User: The target is xanthine phosphoribosyltransferase from Pseudomonadota.

Target sequence: MHELDQRIRAEAVYLGDGIVKLDSFLNHRIDTLLMTQIGVELARLLIAAGASSVSTVLTAETSGIAPALTTAQALGVPMVFARKKRPATLAAECYQSSARSHTKGEIATLYVSTEFLSRDDRVVIVDDFLGTGETAEALLDLVEQSSATLCGIGYVIEKVYEHGRDHMRKIDAPIVSLARIDIDNEQVVLR

Starting nanobody, numbered sequentially along the chain: QVQLVESGGGLVQPGGSLRLSCAASGFTLRSYLTSWVRQAPGEGFEWVSSIFWNGIISDGDSAKGRFTTSRDDAKNTLYLQMSNLQPEDTGVYYCATLVRDENGRSEFSWGQGTQVTVSS

Folding the sequences together gives this model.
């Protein structure tokens, strides 16, 4: 996606230790026109890669919501986002990602109400970054628990240096990324 | 009933131009994602371009720099202006609209297609 690549070249900030800041248009201040284009392009790439008969878009809160929303709008379907904590408003019956698959950090567990994800769903997962693949694994666990069909996974940015594709379980659905970034001489580069 | 009717295909020489049309009836074209899709003989479908409800256009690699997608909302019609056509552009060109079915699934409704042949 040319427009996204140009913004990454112009505005990405490398903070060291593999951390890339895209806060000016993606993660803190959202460029809404660019975000709409991102959703359109993700939808096109997913369809072209074989995602069909999609019923819902799934993501995790918080940063994945914007690109998932615009992708869902482009596909003409609702989106569902997983919560990081079980809020009092969730139904007693939730799918819950396994805590054993997460040995680190604050993103150990994701929750989705069983009301909004079921075996009749055909799901596309959308997120802003593919890093190490841990969030992807948690979302895949939720899809598996619900017995829904996974139709594809879309990312705005793939950090190729974090090897998330290699860390994820094997799936029978396409994984697409709008931009693939790497680090060279302490600078963000497009691959 | 959703209907899509493509027209404007034909035989052209390499380097030539064609303008394809897709007339929609039974629905408002602007409200949905609609795409141009082509199929070369013996090949699978190739996504040429898509236009979304908000007017944003997403072009596939084959379209960039040579093909222009547009929509006339007053005529409820989608267009594909093709230029510098080459033999590899030969195929049947379809328009397809993404609509949500009774089961909440996004499915394409297809036109019958129009033949484009690029030959000396």
């Amino acid at each position: 996606m040319h427009e996204l690549d140009q913004r990454i070249r112009a505005e990405a900030v490398y903070l060291g230790d593999g951390i890339v800041k895209l806060d000016s248009f993606l993660n803190h201040r959202i460029d809404t026109l660019l975000m709409t284009q991102i959703g359109v392009e993700l939808a096109r790439l997913l369809i072209a890669a074989g995602a069909s008969s999609v019923s819902t878009v799934l993501t995790a809160e918080t940063s994945g919501i914007a690109p998932a929303l615009t992708t869902a709008q482009a596909l003409g379907v609702p989106m569902v986002f997983a919560r990081k904590k079980r809020p009092a408003t969730l139904a007693a019956e939730c799918y819950q990602s396994s805590a054993r698959s997460h040995t680190k950090g604050e993103i150990a567990t994701l929750y989705v109400s069983t009301e909004f994800l079921s075996r009749d769903d055909r799901v596309v997962i959308v997120d802003d970054f593919l890093g190490t693949g841990e969030t992807a694994e948690a979302l895949l666990d939720l899809v598996e628990q619900s017995s829904a069909t996974l139709c594809g996974i879309g990312y705005v940015i793939e950090k190729v240096y974090e090897h998330g594709r290699d860390h994820m379980r094997k799936i029978d659905a396409p994984i697409v990324s709008l931009a693939r970034i790497d680090i060279d001489n302490e600078q963000v580069v497009l691959r | 009933q959703v209907q899509l009717v493509e027209s404007g295909g034909g035989l052209v020489q390499p380097g030539g131009s064609l303008r394809l049309s897709c007339a929609a009836s039974g629905f408002t074209l602007r409200s949905y994602l609609t795409s141009w899709v082509r199929q070369a003989p013996g090949e699978g479908f190739e996504w040429v371009s898509s236009i979304f409800w908000n007017g944003i256009i997403s072009d596939g690699d084959s379209a960039k720099g040579r093909f222009t997608t547009s929509r006339d909302d007053a005529k409820n019609t989608l267009y594909l202006q093709m230029s510098n056509l080459q033999p590899e552009d030969t195929g049947v060109y379809y328009c397809a609209t993404l609509v949500r079915d009774e089961n909440g699934r996004s499915e394409f409704s297809w036109g019958q297609g129009t033949q484009v042949t690029v030959s000396s």

Expert: All structures and shifts in binding here are a computational model's predictions, not measurements.

User: What happens on changing the nanobody's leucine 98 to tyrosine and arginine 105 to leucine?

Expert: Predicted binding is far weaker. In the starting design, our template, these CDR3 residues both meet the target: Leu98 rests against its Leu75, while Arg105 lies against its Ser53 and Arg122 and hydrogen bonds to its Asp120 backbone. The variant has no reliable predicted placement, and either change could be responsible.

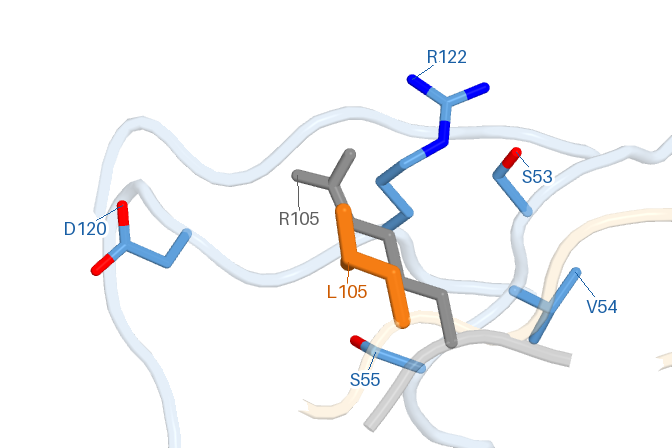
Arginine 105 to leucine near target Ser53, Asp120 and Arg122, with the old side chain gray, the new one orange and target residues blue. Only one of the repeated predictions is pictured each time, with dashes for its possible hydrogen bonds; the text goes by what most predictions agree on, which may be fewer bonds.

User: What about leucine 98 to lysine alone?

Expert: This also gives much weaker predicted binding, with no dependable bound arrangement. A charged side chain probably makes a poor partner for the target's nonpolar Leu75, since burying a charge means stripping away its water.

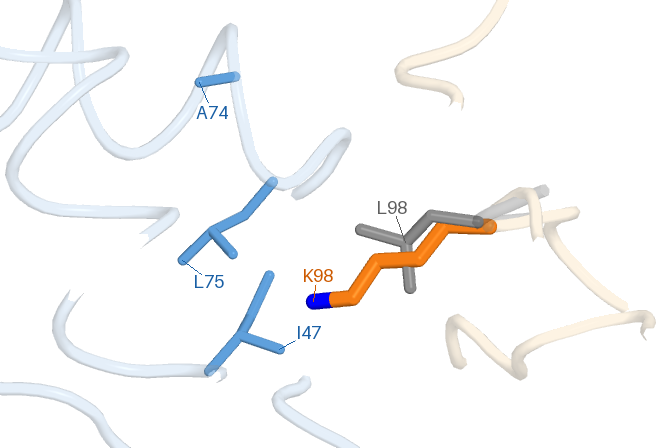
Leucine 98 to lysine, overlaid on the template's pose near target Ile47, Ala74 and Leu75.

User: And phenylalanine 52 to alanine, in CDR2?

Expert: Predicted binding is far stronger, and this variant becomes the template. Phe52 touches target Val40 and Ala74, whereas alanine reaches only Val40. Elsewhere, the binder's Ser50 now settles against target Arg44, and the backbone of binder Asp59 hydrogen bonds to that arginine. Removing the bulky ring may let the surrounding residues sit closer to the target helix.

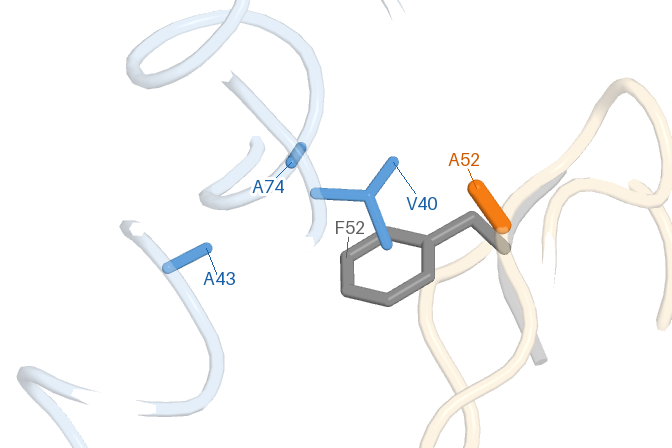
Phenylalanine 52 to alanine beside target Val40, Ala43 and Ala74.

User: How do serine 106 to alanine and phenylalanine 108 to methionine fare?

Expert: Together they strengthen predicted binding, and both CDR3 changes join the template. Ala106 gives up serine's hydrogen bond to the target's Leu75 backbone but keeps the main-chain bonds to target Ser53 and Val54, which need no hydroxyl. Phe108 leans on target Ile47, while methionine finds no consistent partner. These losses do not explain the gain, and neither change can be credited alone.

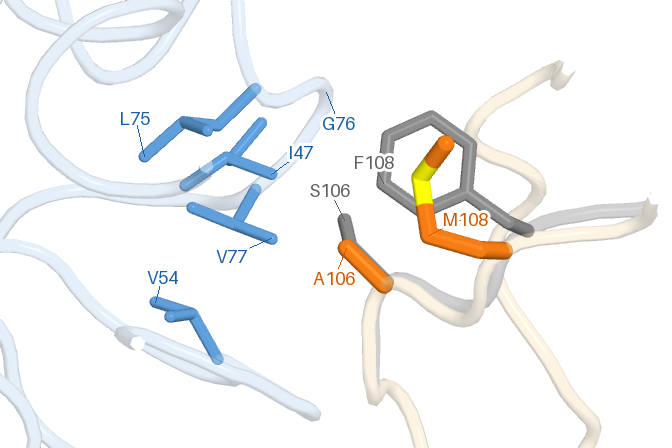
Serine 106 to alanine and phenylalanine 108 to methionine, with target Ile47, Val54 and Leu75.

User: What comes of serine 50 to threonine with leucine 98 to valine?

Expert: Predicted binding is weaker, so the template stays. In CDR2, Thr50 meets target Arg44 as serine does. Leu98 now nestles against target Ile47 and Leu75, which the shorter valine only grazes. Binder Met108 picks up target Ile47, but binder Ser58 stops packing against target Val40, Glu41 and Arg44. Valine's shorter reach is a plausible cause, though threonine may contribute.

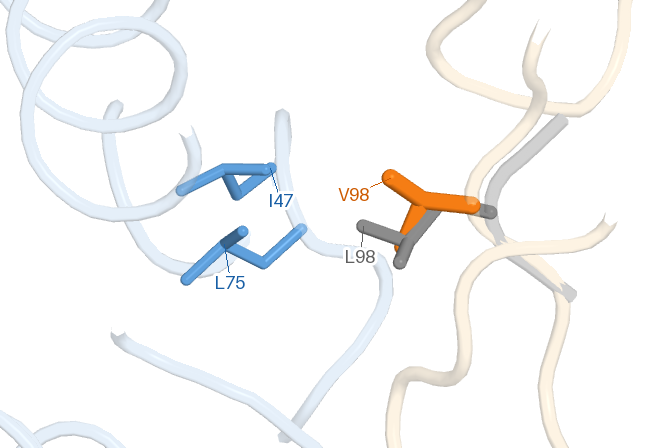
Leucine 98 to valine beside target Ile47 and Leu75.

User: And threonine 34 to serine with isoleucine 56 to valine?

Expert: Predicted binding is essentially unchanged, and neither change is kept. CDR1 position 34 has no lasting target contact with either side chain. In CDR2, Val56 covers target Thr36, Gln37 and Val40 just as isoleucine does, suggesting that the extra carbon matters little.

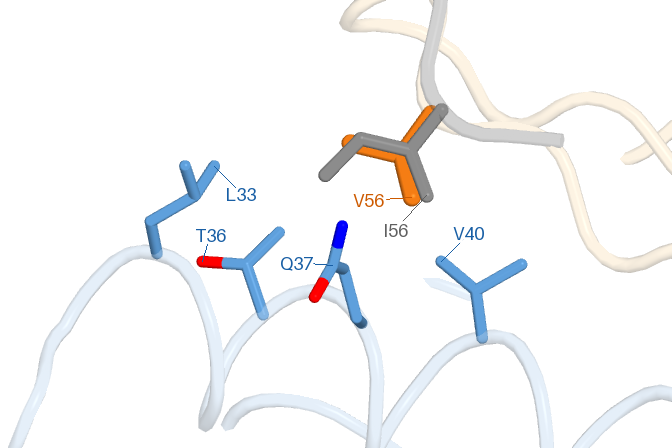
Isoleucine 56 to valine beside target Thr36, Gln37 and Val40.

User: What about asparagine 54 to tryptophan and serine 58 to arginine, both in CDR2?

Expert: The pair makes predicted binding far weaker. Asn54 skims target Thr36, and tryptophan finds no stable contact. Ser58 fits against target Val40, Glu41 and Arg44, hydrogen bonding to the charged ones. Arginine keeps Val40 and forms salt bridges with target Glu3 and Glu41, but binder Trp47 loses target Ile47 and Ala48, and binder Ser50 loses target Arg44. The added bulk may pry the surfaces apart, costing more than the salt bridges return.

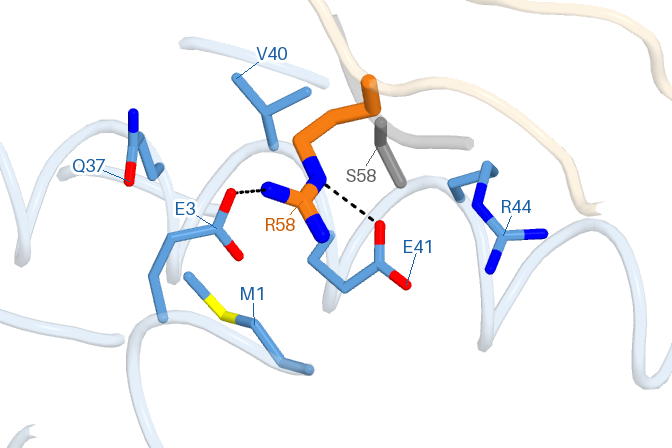
Serine 58 to arginine among target Glu3, Val40, Glu41 and Arg44.

User: In CDR1, what do tyrosine 32 to asparagine and leucine 33 to phenylalanine do?

Expert: They give stronger predicted binding, and the template takes both. Position 32 has no consistent target contact before or after. Leu33 only brushes the target, whereas Phe33 presses against its Ala43, Arg44, Ile47 and Ala74, although binder Trp53 loses target Gln73. The ring plausibly fills a largely nonpolar space between helices, but its effect is not separated from that of Asn32.

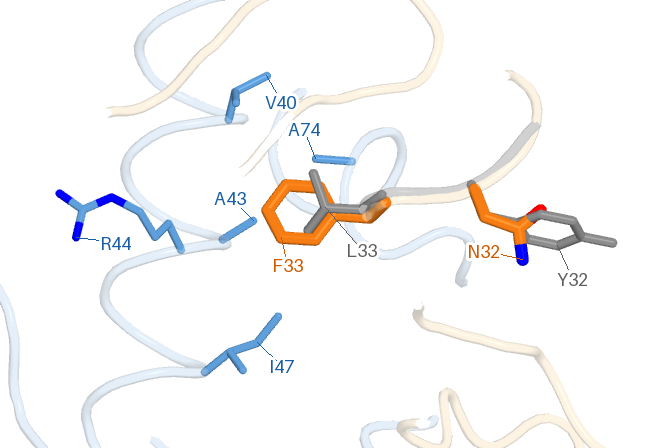
Leucine 33 to phenylalanine and tyrosine 32 to asparagine, with target Ala43, Arg44, Ile47 and Ala74.

User: How about leucine 98 to tyrosine with alanine 106 to glycine?

Expert: Predicted binding weakens sharply, and the binder cannot be placed with confidence. In the template, Leu98 contacts target Ile47 and Leu75, and Ala106 pairs its backbone with target Val54. Tyrosine may crowd the nonpolar patch, and glycine may loosen the loop.

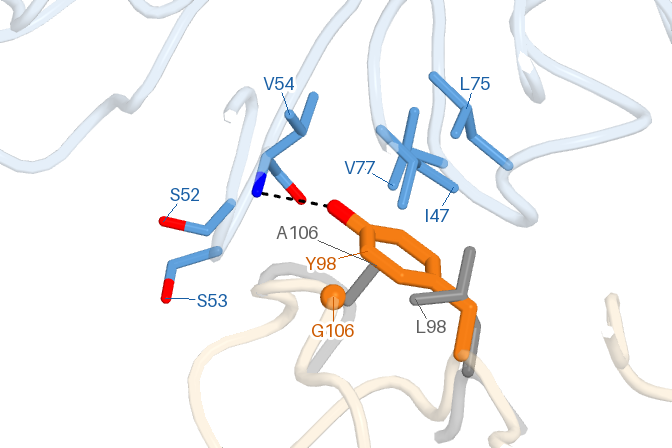
Leucine 98 to tyrosine and alanine 106 to glycine, near target Ile47, Val54 and Leu75.

User: What does arginine 100 to asparagine do?

Expert: It leaves predicted binding much weaker, with no trustworthy pose. This CDR3 arginine only grazes target Gly76 and Pro78, so its contacts do not account for so large a loss.

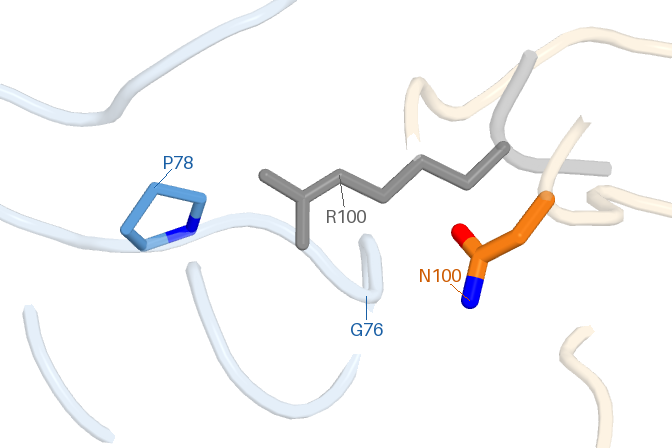
Arginine 100 to asparagine, overlaid on the template's pose near target Gly76 and Pro78.

User: And serine 50 to phenylalanine with leucine 98 to isoleucine?

Expert: Predicted binding is far weaker. Phe50 keeps target Arg44 and adds target Ile47, while Ile98 loses that isoleucine and holds only target Leu75. Binder Phe33 trades target Arg44 for Val40, which binder Ala52 and Ser58 both lose, and binder Ala106 regains a backbone bond to target Ser53. The large ring, isoleucine's different branching, or both may be shifting the fit along the helix.

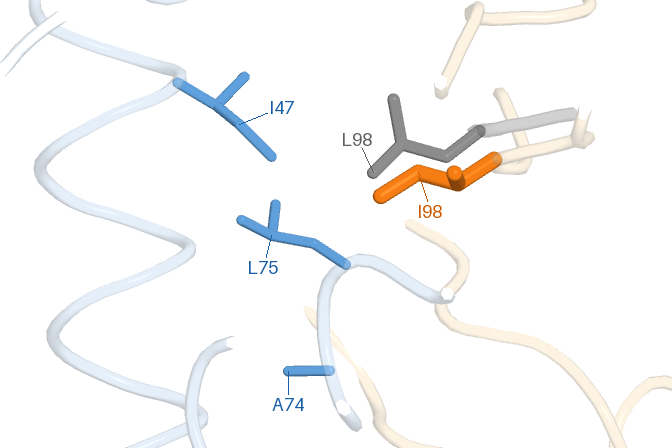
Leucine 98 to isoleucine beside target Ile47, Ala74 and Leu75.

User: What about arginine 105 to glutamine?

Expert: This single change greatly weakens predicted binding. Glutamine still lies against target Ser53 and Arg122, and binder Trp53 recovers target Gln73, but the hydrogen bond to the target's Asp120 backbone disappears. Removing a positive charge beside Arg122 might seem helpful, yet arginine's reach and hydrogen bond apparently outweigh any repulsion.

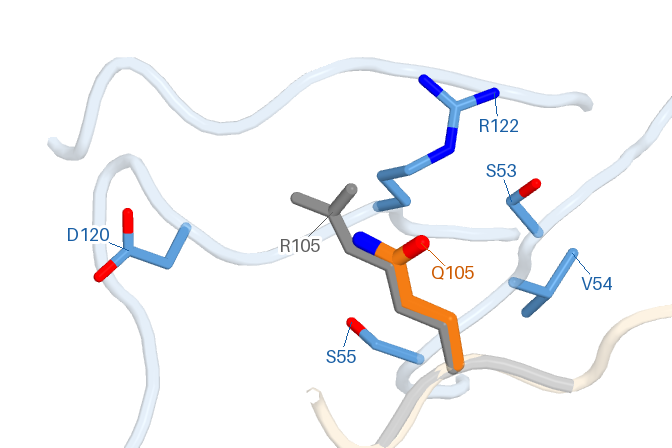
Arginine 105 to glutamine beside target Ser53, Asp120 and Arg122.

User: How does arginine 100 to glutamate fare?

Expert: Much weaker binding is predicted, and the binder's position becomes uncertain. Arginine's light touch on target Gly76 and Pro78 again explains little. Since neutral asparagine also does poorly, the problem may be losing arginine's charge or its influence on loop shape.

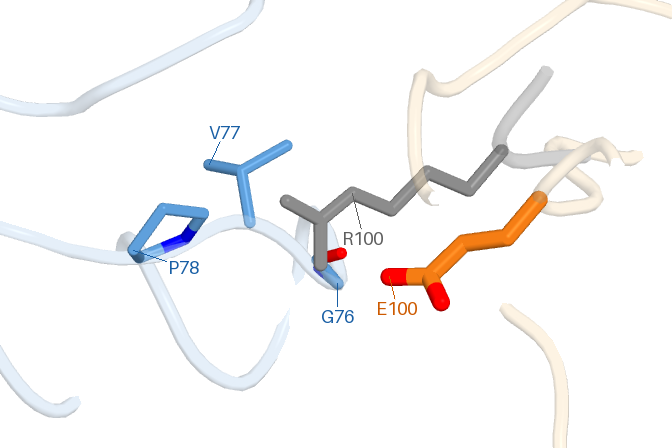
Arginine 100 to glutamate, overlaid on the template's pose near target Gly76, Val77 and Pro78.

User: And glycine 104 to aspartate with arginine 105 to asparagine?

Expert: Predicted binding is far weaker, with no reliable complex to inspect. In the template's CDR3, Gly104 skims target Val54, Ser55 and Val77. Aspartate may disfavor a backbone shape that glycine allows, while asparagine is probably too short to reach the target's Asp120 backbone.

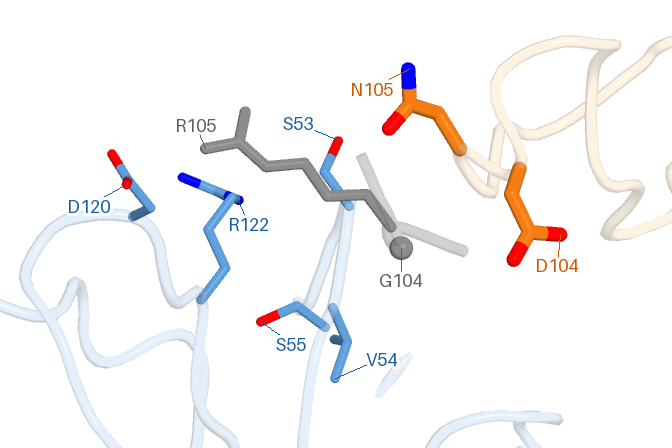
Arginine 105 to asparagine and glycine 104 to aspartate, overlaid on the template's pose near target Val54, Ser55, Asp120 and Arg122.

User: What happens with asparagine 54 to aspartate and glycine 104 to leucine?

Expert: They weaken predicted binding greatly, and no convincing placement emerges. Both original residues touch the target only lightly, Asn54 at its Thr36 and Gly104 around its Val54, so contacts offer little explanation. A need for glycine's flexibility would fit both variants at 104, but neither isolates it.

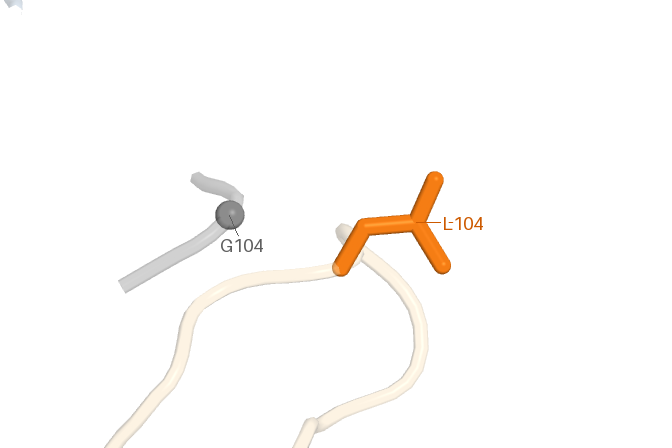
Glycine 104 to leucine, overlaid on the template's pose, with no target residue near enough to draw.

User: What about serine 50 to arginine with arginine 100 to glutamate?

Expert: Predicted binding is again far weaker, without a dependable pose. Ser50 sits against target Arg44, so arginine there could bring crowding and repulsion. However, Glu100 alone already causes a large loss, leaving the effect of Arg50 unknown.

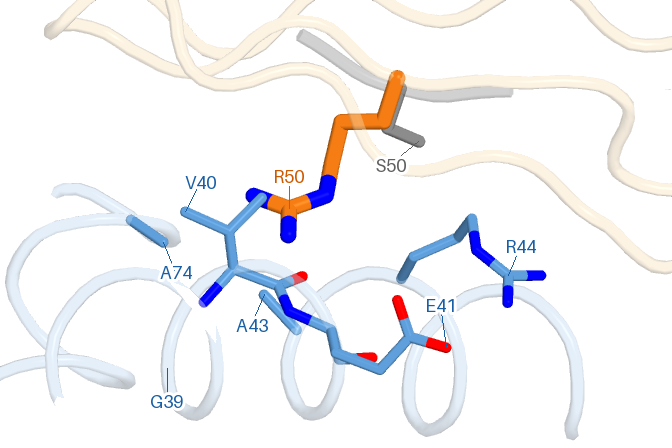
Serine 50 to arginine, overlaid on the template's pose near target Val40, Glu41 and Arg44.

User: And arginine 100 to leucine with arginine 105 to tryptophan?

Expert: The result is much weaker predicted binding and no well-defined complex. Both positions lose their charge, and tryptophan is unlikely to reproduce Arg105's bond to the target's Asp120 backbone. This agrees with the single changes at each position, though their shares here cannot be separated.

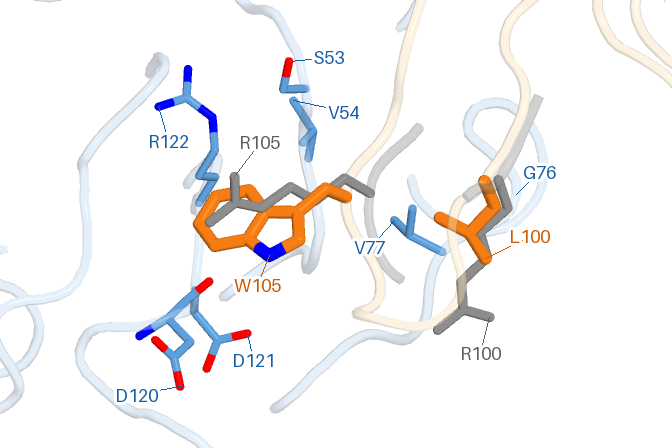
Arginine 105 to tryptophan and arginine 100 to leucine, overlaid on the template's pose near target Ser53, Gly76, Asp120 and Arg122.

User: Which design comes out best overall?

Expert: It is the template carrying tyrosine 32 to asparagine, leucine 33 to phenylalanine, phenylalanine 52 to alanine, serine 106 to alanine and phenylalanine 108 to methionine. Its predicted binding is far stronger than the starting nanobody's, and its interface is modelled with confidence.

Its sequence: QVQLVESGGGLVQPGGSLRLSCAASGFTLRSNFTSWVRQAPGEGFEWVSSIAWNGIISDGDSAKGRFTTSRDDAKNTLYLQMSNLQPEDTGVYYCATLVRDENGRAEMSWGQGTQVTVSS

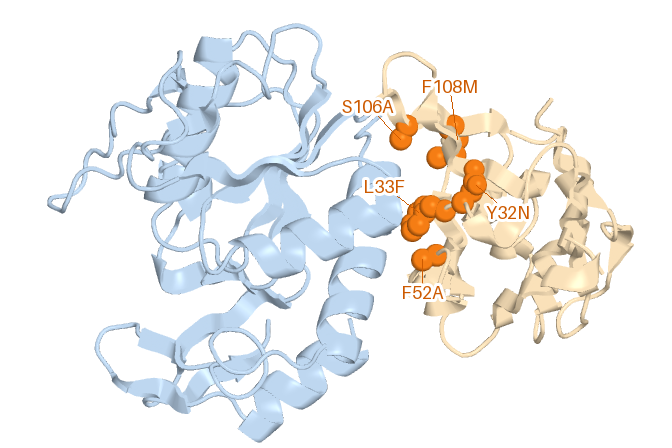
The whole final complex, with the target pale blue, the binder pale orange and side chains that differ from the start as orange spheres.

User: What does this target want from a binder?

Expert: The predictions favor a close fit along the target helix from Thr36 to Ala48. On the binder, that means a small residue at 52, the clearest single gain, probably an aromatic ring at 33, and isoleucine or valine at 56. Framework Trp47 covers target Arg44, Ile47 and Ala48, and binder Leu98 spans target Ile47 and Leu75. Serines at binder positions 50 and 58 seem to suit the charged part of the helix, where Ser58 hydrogen bonds to target Glu41 and Arg44, and the binder's Asp59 backbone also engages that arginine.

At the neighboring target loops, the predictions favor binder Arg105 reaching the backbone of target Asp120, binder Ala106 pairing with target Val54, and binder Glu107 hydrogen bonding to target Ser53. They also favor keeping the binder's Arg100, and possibly Gly104, despite their faint contacts.

They disfavor replacing either of those binder arginines or putting lysine at 98. On the less certain evidence of paired changes, they also disfavor tyrosine, valine or isoleucine at 98 and bulky side chains at 50 or 58, even when these offer new contacts.